Designing an antibody Fv against a Streptomyces GIY-YIG nuclease family protein

This site posed a mixed chemical problem. Across its helices, strands and loops, nonpolar side chains that favor burial lay beside charged ones that need water or a polar partner, and a binder had to accommodate both.

Target: MFYSVQTAQLRKSAEYLGTETFPGYCYVVLLPDETVKIGYSNTSETLQQRMKRLKRESEKDHGPGFEVLAVLPGGCAMEAVLHHRFYKSRIMGRGERFEFSDEIQDFLAAAPRLSLDLS

Starting Fv: VH: EVQLQQSGPELVKPGASVKMSCKASGYFFFNNKIHWVKQKPGQGLEWIGYINTDDGKTKYNEKFKGKATLTSDKSSSTAYMELSSLASEDSAVYYCARLLLLSGDAYWGQGTLVTVSA VL: NIMMTQSPSSLAVSAGEKVTMSCKSSQSLQKPKSKVNLLAWYQQKPGQSPKLLIYWGKRRASGVPDRFTGSGSGTDFTLTISSVQAEDLAVYYCHQSYNGHTFGGGTKLEIK

Here is the predicted structure of the unmutated complex.
Amino acid sequence: MFYSVQTAQLRKSAEYLGTETFPGYCYVVLLPDETVKIGYSNTSETLQQRMKRLKRESEKDHGPGFEVLAVLPGGCAMEAVLHHRFYKSRIMGRGERFEFSDEIQDFLAAAPRLSLDLS
Amino acid sequence: EVQLQQSGPELVKPGASVKMSCKASGYFFFNNKIHWVKQKPGQGLEWIGYINTDDGKTKYNEKFKGKATLTSDKSSSTAYMELSSLASEDSAVYYCARLLLLSGDAYWGQGTLVTVSA
Amino acid sequence: NIMMTQSPSSLAVSAGEKVTMSCKSSQSLQKPKSKVNLLAWYQQKPGQSPKLLIYWGKRRASGVPDRFTGSGSGTDFTLTISSVQAEDLAVYYCHQSYNGHTFGGGTKLEIK
Repeated sequence: MFYSVQTAQLRKSAEYLGTETFPGYCYVVLLPDETVKIGYSNTSETLQQRMKRLKRESEKDHGPGFEVLAVLPGGCAMEAVLHHRFYKSRIMGRGERFEFSDEIQDFLAAAPRLSLDLS
Repeated sequence: EVQLQQSGPELVKPGASVKMSCKASGYFFFNNKIHWVKQKPGQGLEWIGYINTDDGKTKYNEKFKGKATLTSDKSSSTAYMELSSLASEDSAVYYCARLLLLSGDAYWGQGTLVTVSA
Repeated sequence: NIMMTQSPSSLAVSAGEKVTMSCKSSQSLQKPKSKVNLLAWYQQKPGQSPKLLIYWGKRRASGVPDRFTGSGSGTDFTLTISSVQAEDLAVYYCHQSYNGHTFGGGTKLEIK
């Protein structure tokens, strides 16, 4: 069971209150093995550090291919929403990993593009 | 918004070298590859290579190894390309680009015209 | 060393007509697990920088009109303009990013 009662409650609260009212960032990344990781970070600084670490770790054994596909507002609330939405694409086992399914591709094609300015 | 501002046109003699710049603004702190693309007058697009401005790592089209050298300056978010031993076939517009194709984005500079003339 | 071949090299049509153009690669551009095709289409209008139209072989980039459609998979890809307009005068390039980067030779579209 990948979902807890607390995760389900967080998702429902986000749907009721609006995901944008929750702090932090939700990231969607493509890994070199062609799987998708959906996670969150609380600040832009920790997001940057996490993206650098994920790129380094994922490319160490598999070569280049790490890409950030989207950065969304709403932190762990948005993460909970997307984990629920894409549960059929989830890869059973370790981590927060998903097949890069048509469902996720369609979501990304329709989602507003985000960029973070670090300056 | 992401913008790529390239240096101005260059008129150079055969055998010389030229170094052009590409300054990125609206910088993404991830996926920081700057690609370089050649386009001869009235002809198509030809990929030269890229440089990752975070770590300085490069990848070149084999055709341009020895002709093009890619460098960058992290502090100014600027990528550079130097072309050596210029000849008439090097006369072209040279573009820099951020190609974020898995996220459906591409950003192109305005191009730098290089004219090699005696 | 993935080669990209576009056809035709040029064509001229009247406004309102449907246009198709072809891009063929020497190797499959489809990723084995995700089935994503790493093929893009660009539009370059006279005197302008290229503009992304299509990515993943079939997805329109932001702001690209519905009349532009990408299709195909593996080694054979098609760009279709369902009802050509005057502002579509351009050269169209395909681009593979599966291994290194290669642009096709371009298809020049002229409007009568």

All structures were computed, and every binding outcome was inferred from those models rather than measured. Numbering runs sequentially along each chain. Binder residues are marked heavy-chain or light-chain, and all others belong to the target.

1. Following heavy-chain F28N/N31S, the complex showed essentially unchanged predicted binding. In CDR-H1, heavy-chain Phe28 had rested against Ser115, and heavy-chain Asn31 had hydrogen-bonded to the Val68 backbone. Neither replacement kept a steady contact, suggesting that these interactions contributed little at this stage. The starting design was retained.

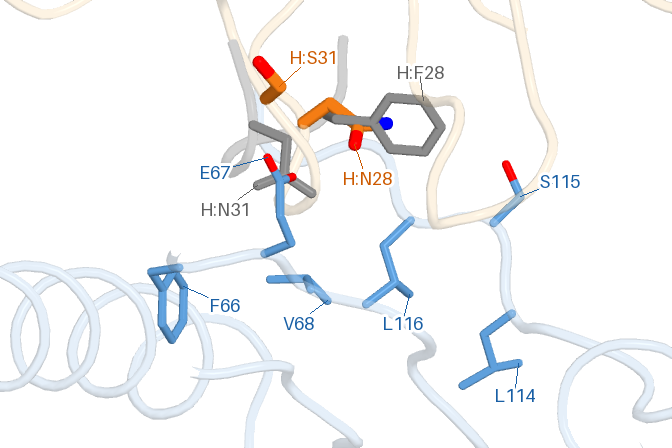
Heavy-chain F28N/N31S near Val68 and Ser115, with old side chains in gray, new ones in orange and target residues in blue. Dashes in these pictures mark polar contacts in a single prediction; the text counts only contacts that most of the models share.

2. Given heavy-chain F30K, predicted binding dropped. The phenylalanine had lain against Val68 and Val71, whereas the lysine variant could not be placed reliably on the target. A charged side chain probably suited these valines poorly, and the substitution was discarded.

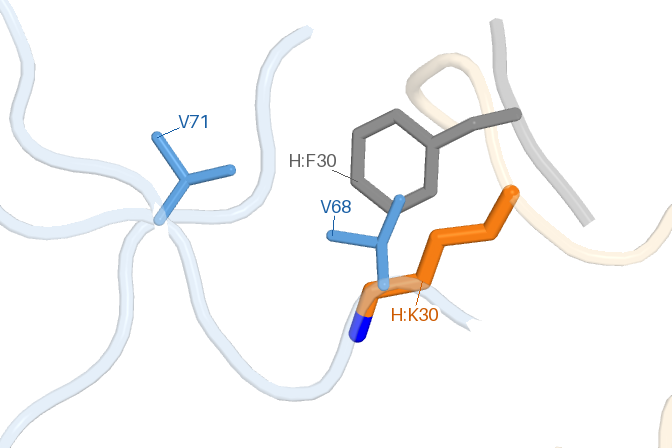
Heavy-chain F30K with Val68 and Val71.

3. The modelled grip of the light-chain P32K variant neither tightened nor loosened. Proline and lysine alike only grazed Glu34 from CDR-L1, so the added positive charge found no salt bridge. It was not kept.

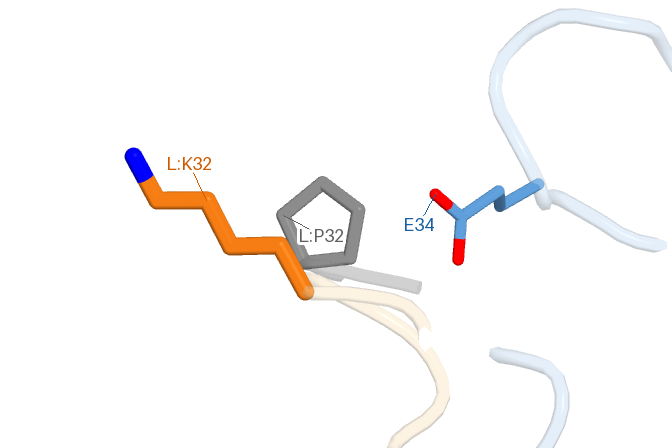
Light-chain P32K beside Glu34.

4. After light-chain Y55F/K58R, the predicted interface was plausibly as stable as before. The framework ring at light-chain position 55 brushed Ala109 with or without its hydroxyl. Light-chain Arg58 formed a salt bridge with Asp102 that the lysine had lacked, but an exposed ion pair may barely repay the cost of displacing water. The starting design remained the best so far.

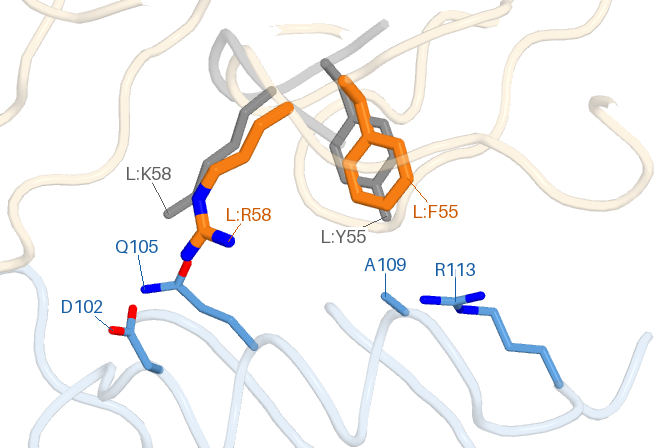
Light-chain Y55F/K58R with Asp102, Gln105, Ala109 and Arg113.

5. Following heavy-chain N52D/L102S, the complex showed improved predicted binding. In CDR-H3, heavy-chain Leu102 had pressed against Glu67 and Leu69, whereas the serine hydrogen-bonded to Glu67. A hydroxyl plausibly suited that carboxylate better than a hydrocarbon did. Heavy-chain position 52 made no steady contact before or after, although its contribution was not isolated. Both substitutions were carried forward.

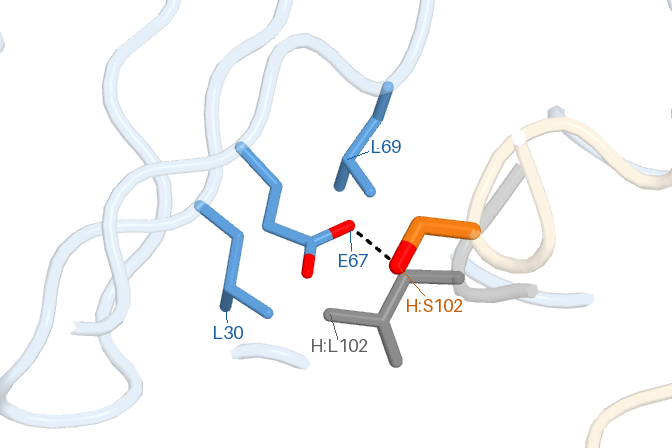
Heavy-chain L102S with Leu30, Glu67 and Leu69.

6. Given light-chain K33R, predicted binding rose. The arginine preserved the lysine's backbone hydrogen bond and packing with Glu34 but lost a hydrogen bond to the Asp33 backbone. It added contact with Thr35 and a salt bridge to Glu99. Since the charge was unchanged, the gain probably came from the reach and broad shape of the guanidinium group. This became the best design so far.

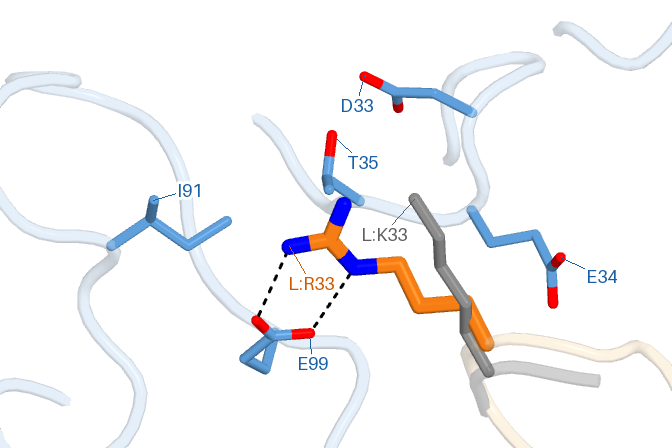
Light-chain K33R with Asp33, Glu34, Thr35 and Glu99.

7. The modelled grip of the variant carrying heavy-chain F29G and light-chain R59Y tightened. Heavy-chain Phe29 had contacted Leu47, Gln48, Leu116 and Leu118, while glycine only skimmed Phe2. Removing the ring may have let its neighbors settle, since heavy-chain Phe30 now lay against Met1, Leu47, Gln48, Met51 and Val68. In CDR-L2, light-chain Tyr59 gave up the arginine's salt bridge to Asp106 and hydrogen bond to Gln105. It instead lay along Gln105, Asp106 and Ala109 and hydrogen-bonded to Asp106. The credit could not be divided, and both substitutions were kept.

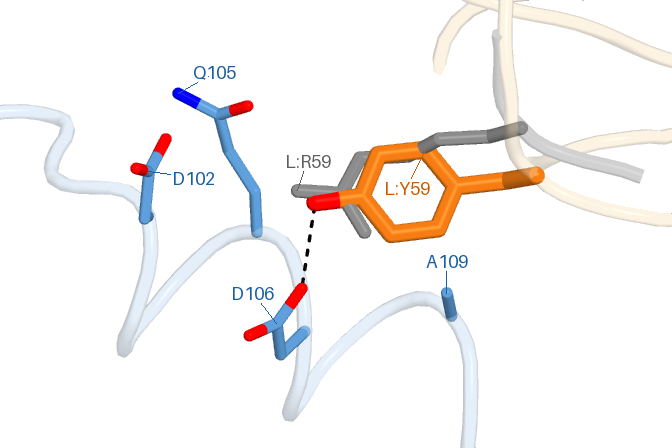
Light-chain R59Y with Gln105, Asp106 and Ala109.

8. After heavy-chain S103L and light-chain Y59L, the predicted interface was plausibly far less stable. Heavy-chain Leu103 kept its backbone hydrogen bond to Arg113 and added packing with Val68, Leu69 and Leu116, but light-chain Leu59 managed only a glancing contact with Ala109. The binder shifted, heavy-chain Phe30 left Leu47 and Gln48, and the salt bridge from heavy-chain Asp105 to Arg113 broke. These losses apparently outweighed the gains, and the pair was dropped.

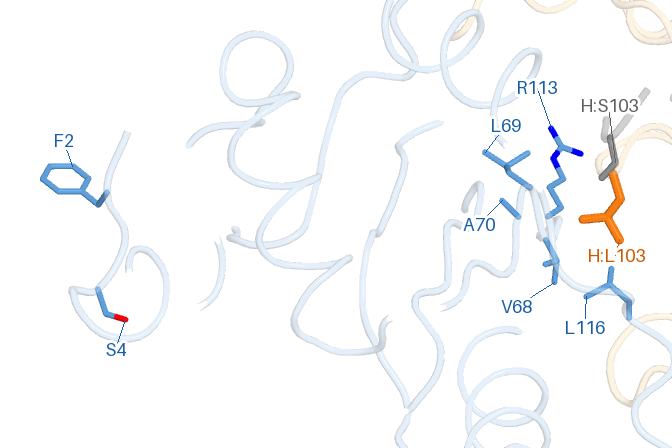
Heavy-chain S103L with Val68, Leu69, Arg113 and Leu116.

9. Following heavy-chain S103Q/G104Y, the complex showed about the same predicted binding. Heavy-chain Gln103 lost the backbone hydrogen bond to Arg113. Where glycine had hardly reached the target, heavy-chain Tyr104 contacted Leu69, Leu108 and Arg113, hydrogen-bonding to Arg113 and the Leu108 backbone. The binder moved, perhaps trading one adequate fit for another. Neither substitution was adopted.

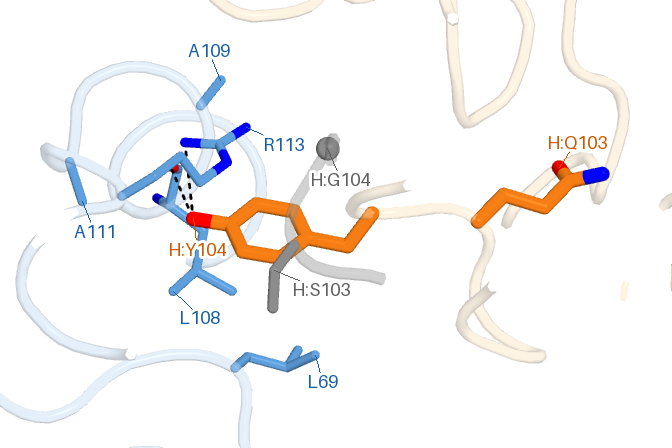
Heavy-chain S103Q/G104Y near Leu69, Leu108 and Arg113, with the old binder laid onto the new pose.

10. Given light-chain Y55R, predicted binding dropped. The tyrosine had lightly touched Ala109 and Arg113, whereas the arginine brought a positive charge close to Arg113, and heavy-chain Asp105 lost its salt bridge there. Repulsion was the likely cause, and new salt bridges from CDR-H2 to Lys55 did not compensate. The tyrosine stayed.

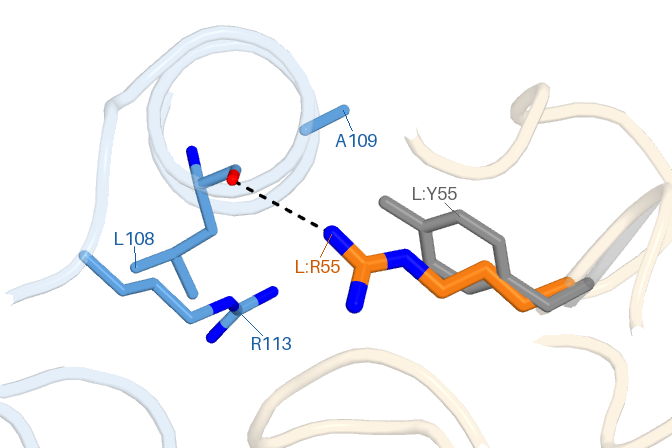
Light-chain Y55R with Leu108, Ala109 and Arg113.

11. The modelled grip of the variant carrying heavy-chain S102A and light-chain R33N loosened sharply. No trustworthy binding geometry emerged, so new contacts could not be read. Alanine lacked the hydroxyl that had bonded to Glu67, and asparagine lacked the charge and length that had served Glu99. Either loss, or both, could have been responsible, and neither substitution was kept.

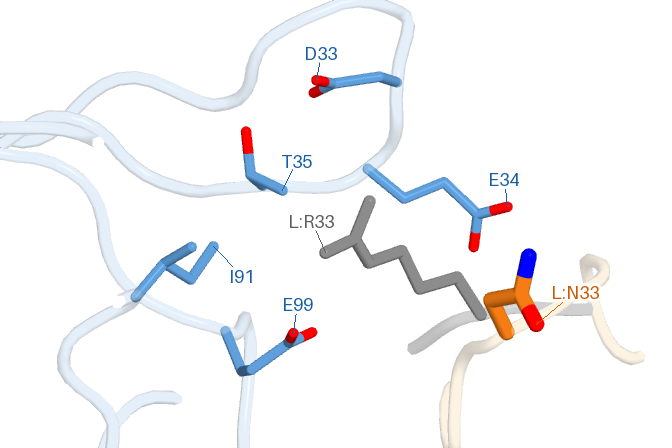
Light-chain R33N near Glu34, Thr35 and Glu99, with the variant laid onto the earlier design's pose.

12. After heavy-chain S102T and light-chain Y59R, the predicted interface was plausibly less stable. Threonine preserved the hydrogen bond to Glu67 and added packing with Glu67 and Leu69. The returning arginine regained its salt bridge to Asp106 but lacked the tyrosine's contact with Ala109, and light-chain Val36 lost contact with Gln105. This was consistent with tyrosine fitting the helix better, though threonine's extra bulk could also have mattered. The pair was set aside.

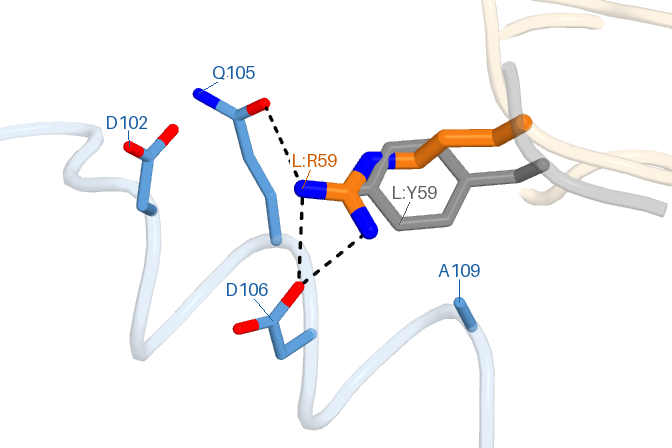
Light-chain Y59R with Gln105, Asp106 and Ala109.

13. Following heavy-chain F30Y/S102P, the complex showed impaired predicted binding. The tyrosine hydrogen-bonded to the Gln48 backbone and reached Leu118, but lost the phenylalanine's contacts with Met1 and Leu47. Proline could not donate a hydrogen bond to Glu67, and heavy-chain Asp105 again lost its salt bridge to Arg113. Either substitution might have caused the decline, and both were dropped.

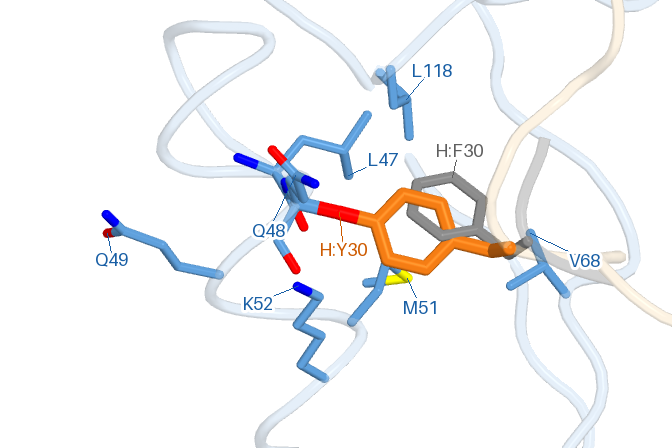
Heavy-chain F30Y with Leu47, Gln48, Met51, Val68 and Leu118.

14. Given heavy-chain S103M and light-chain W56F, predicted binding stayed level. Methionine retained the backbone hydrogen bond to Arg113 and added packing with Val68 and Leu69. The smaller ring at light-chain position 56 still met Phe100 but no longer reached Leu69 or Gln105. Gain and loss may have cancelled, and the best design so far stood.

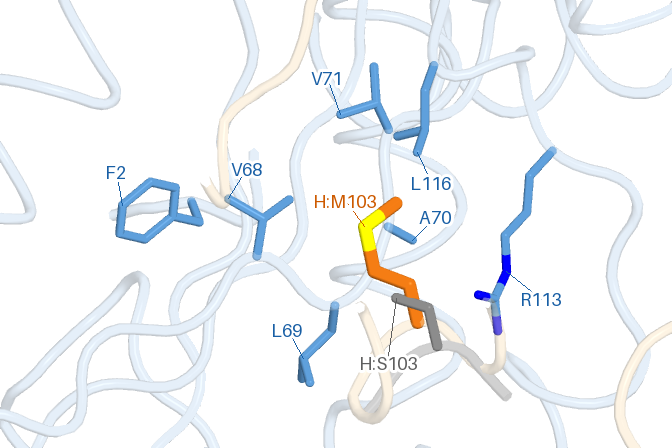
Heavy-chain S103M with Val68, Leu69 and Arg113.

15. The modelled grip of the heavy-chain F30D variant loosened greatly. Aspartate touched only Phe66, abandoning the phenylalanine's patch around Leu47, Met51 and Val68, and the salt bridge from heavy-chain Asp105 to Arg113 disappeared. As with lysine earlier, a charge seemed a poor replacement for a ring on a largely nonpolar surface. It was discarded.

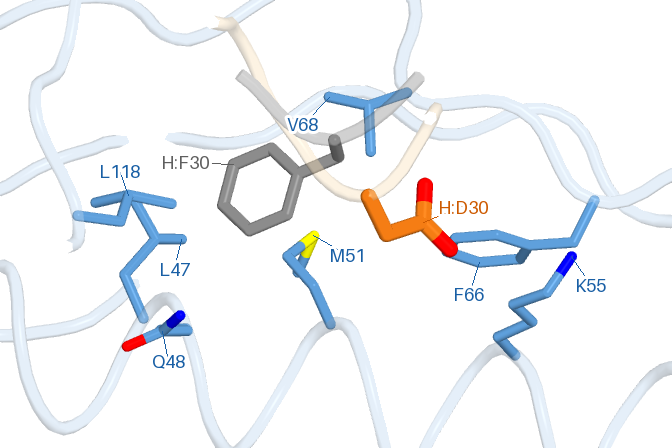
Heavy-chain F30D with Leu47, Met51, Phe66 and Val68.

Design 7 was the best overall, with a confidently modelled interface and far better predicted binding than the start. It carried heavy-chain F29G/N52D/L102S and light-chain K33R/R59Y.

Final Fv: VH: EVQLQQSGPELVKPGASVKMSCKASGYFGFNNKIHWVKQKPGQGLEWIGYIDTDDGKTKYNEKFKGKATLTSDKSSSTAYMELSSLASEDSAVYYCARLLLSSGDAYWGQGTLVTVSA VL: NIMMTQSPSSLAVSAGEKVTMSCKSSQSLQKPRSKVNLLAWYQQKPGQSPKLLIYWGKYRASGVPDRFTGSGSGTDFTLTISSVQAEDLAVYYCHQSYNGHTFGGGTKLEIK

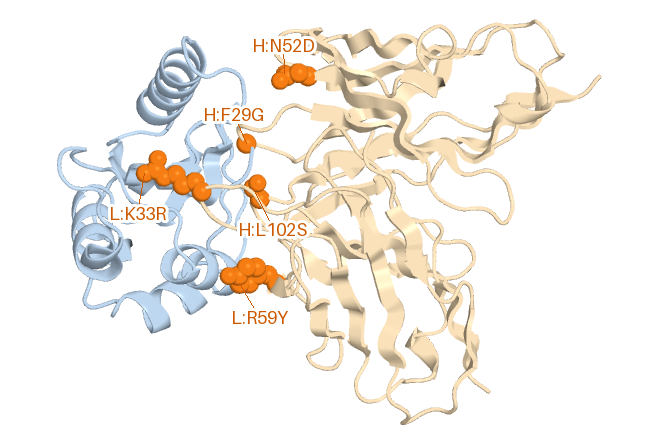
The final complex, with the target in pale blue, the binder in pale orange and side chains that differ from the start as orange spheres.

On the heavy chain, the predictions favored phenylalanine at position 30 against Leu47, Met51 and Val68, a small hydroxyl at 102 for Glu67, and aspartate at 105 for Arg113. Heavy-chain Phe28 also covered Leu116 through Ser119 in the final model. On the light chain, they favored arginine at 33 for Glu99 and tyrosine at 59 along the Gln105–Ala109 helix, with light-chain Ser34 bonding to Glu34 and an aromatic ring at 56 against Phe100. The preferences at heavy-chain 102 and light-chain 59 were less certain because they came from paired substitutions. The predictions disfavored either charge at heavy-chain 30, positive charge beside Arg113, and changes that broke its salt bridge. Extra contacts alone did not reliably improve predicted binding.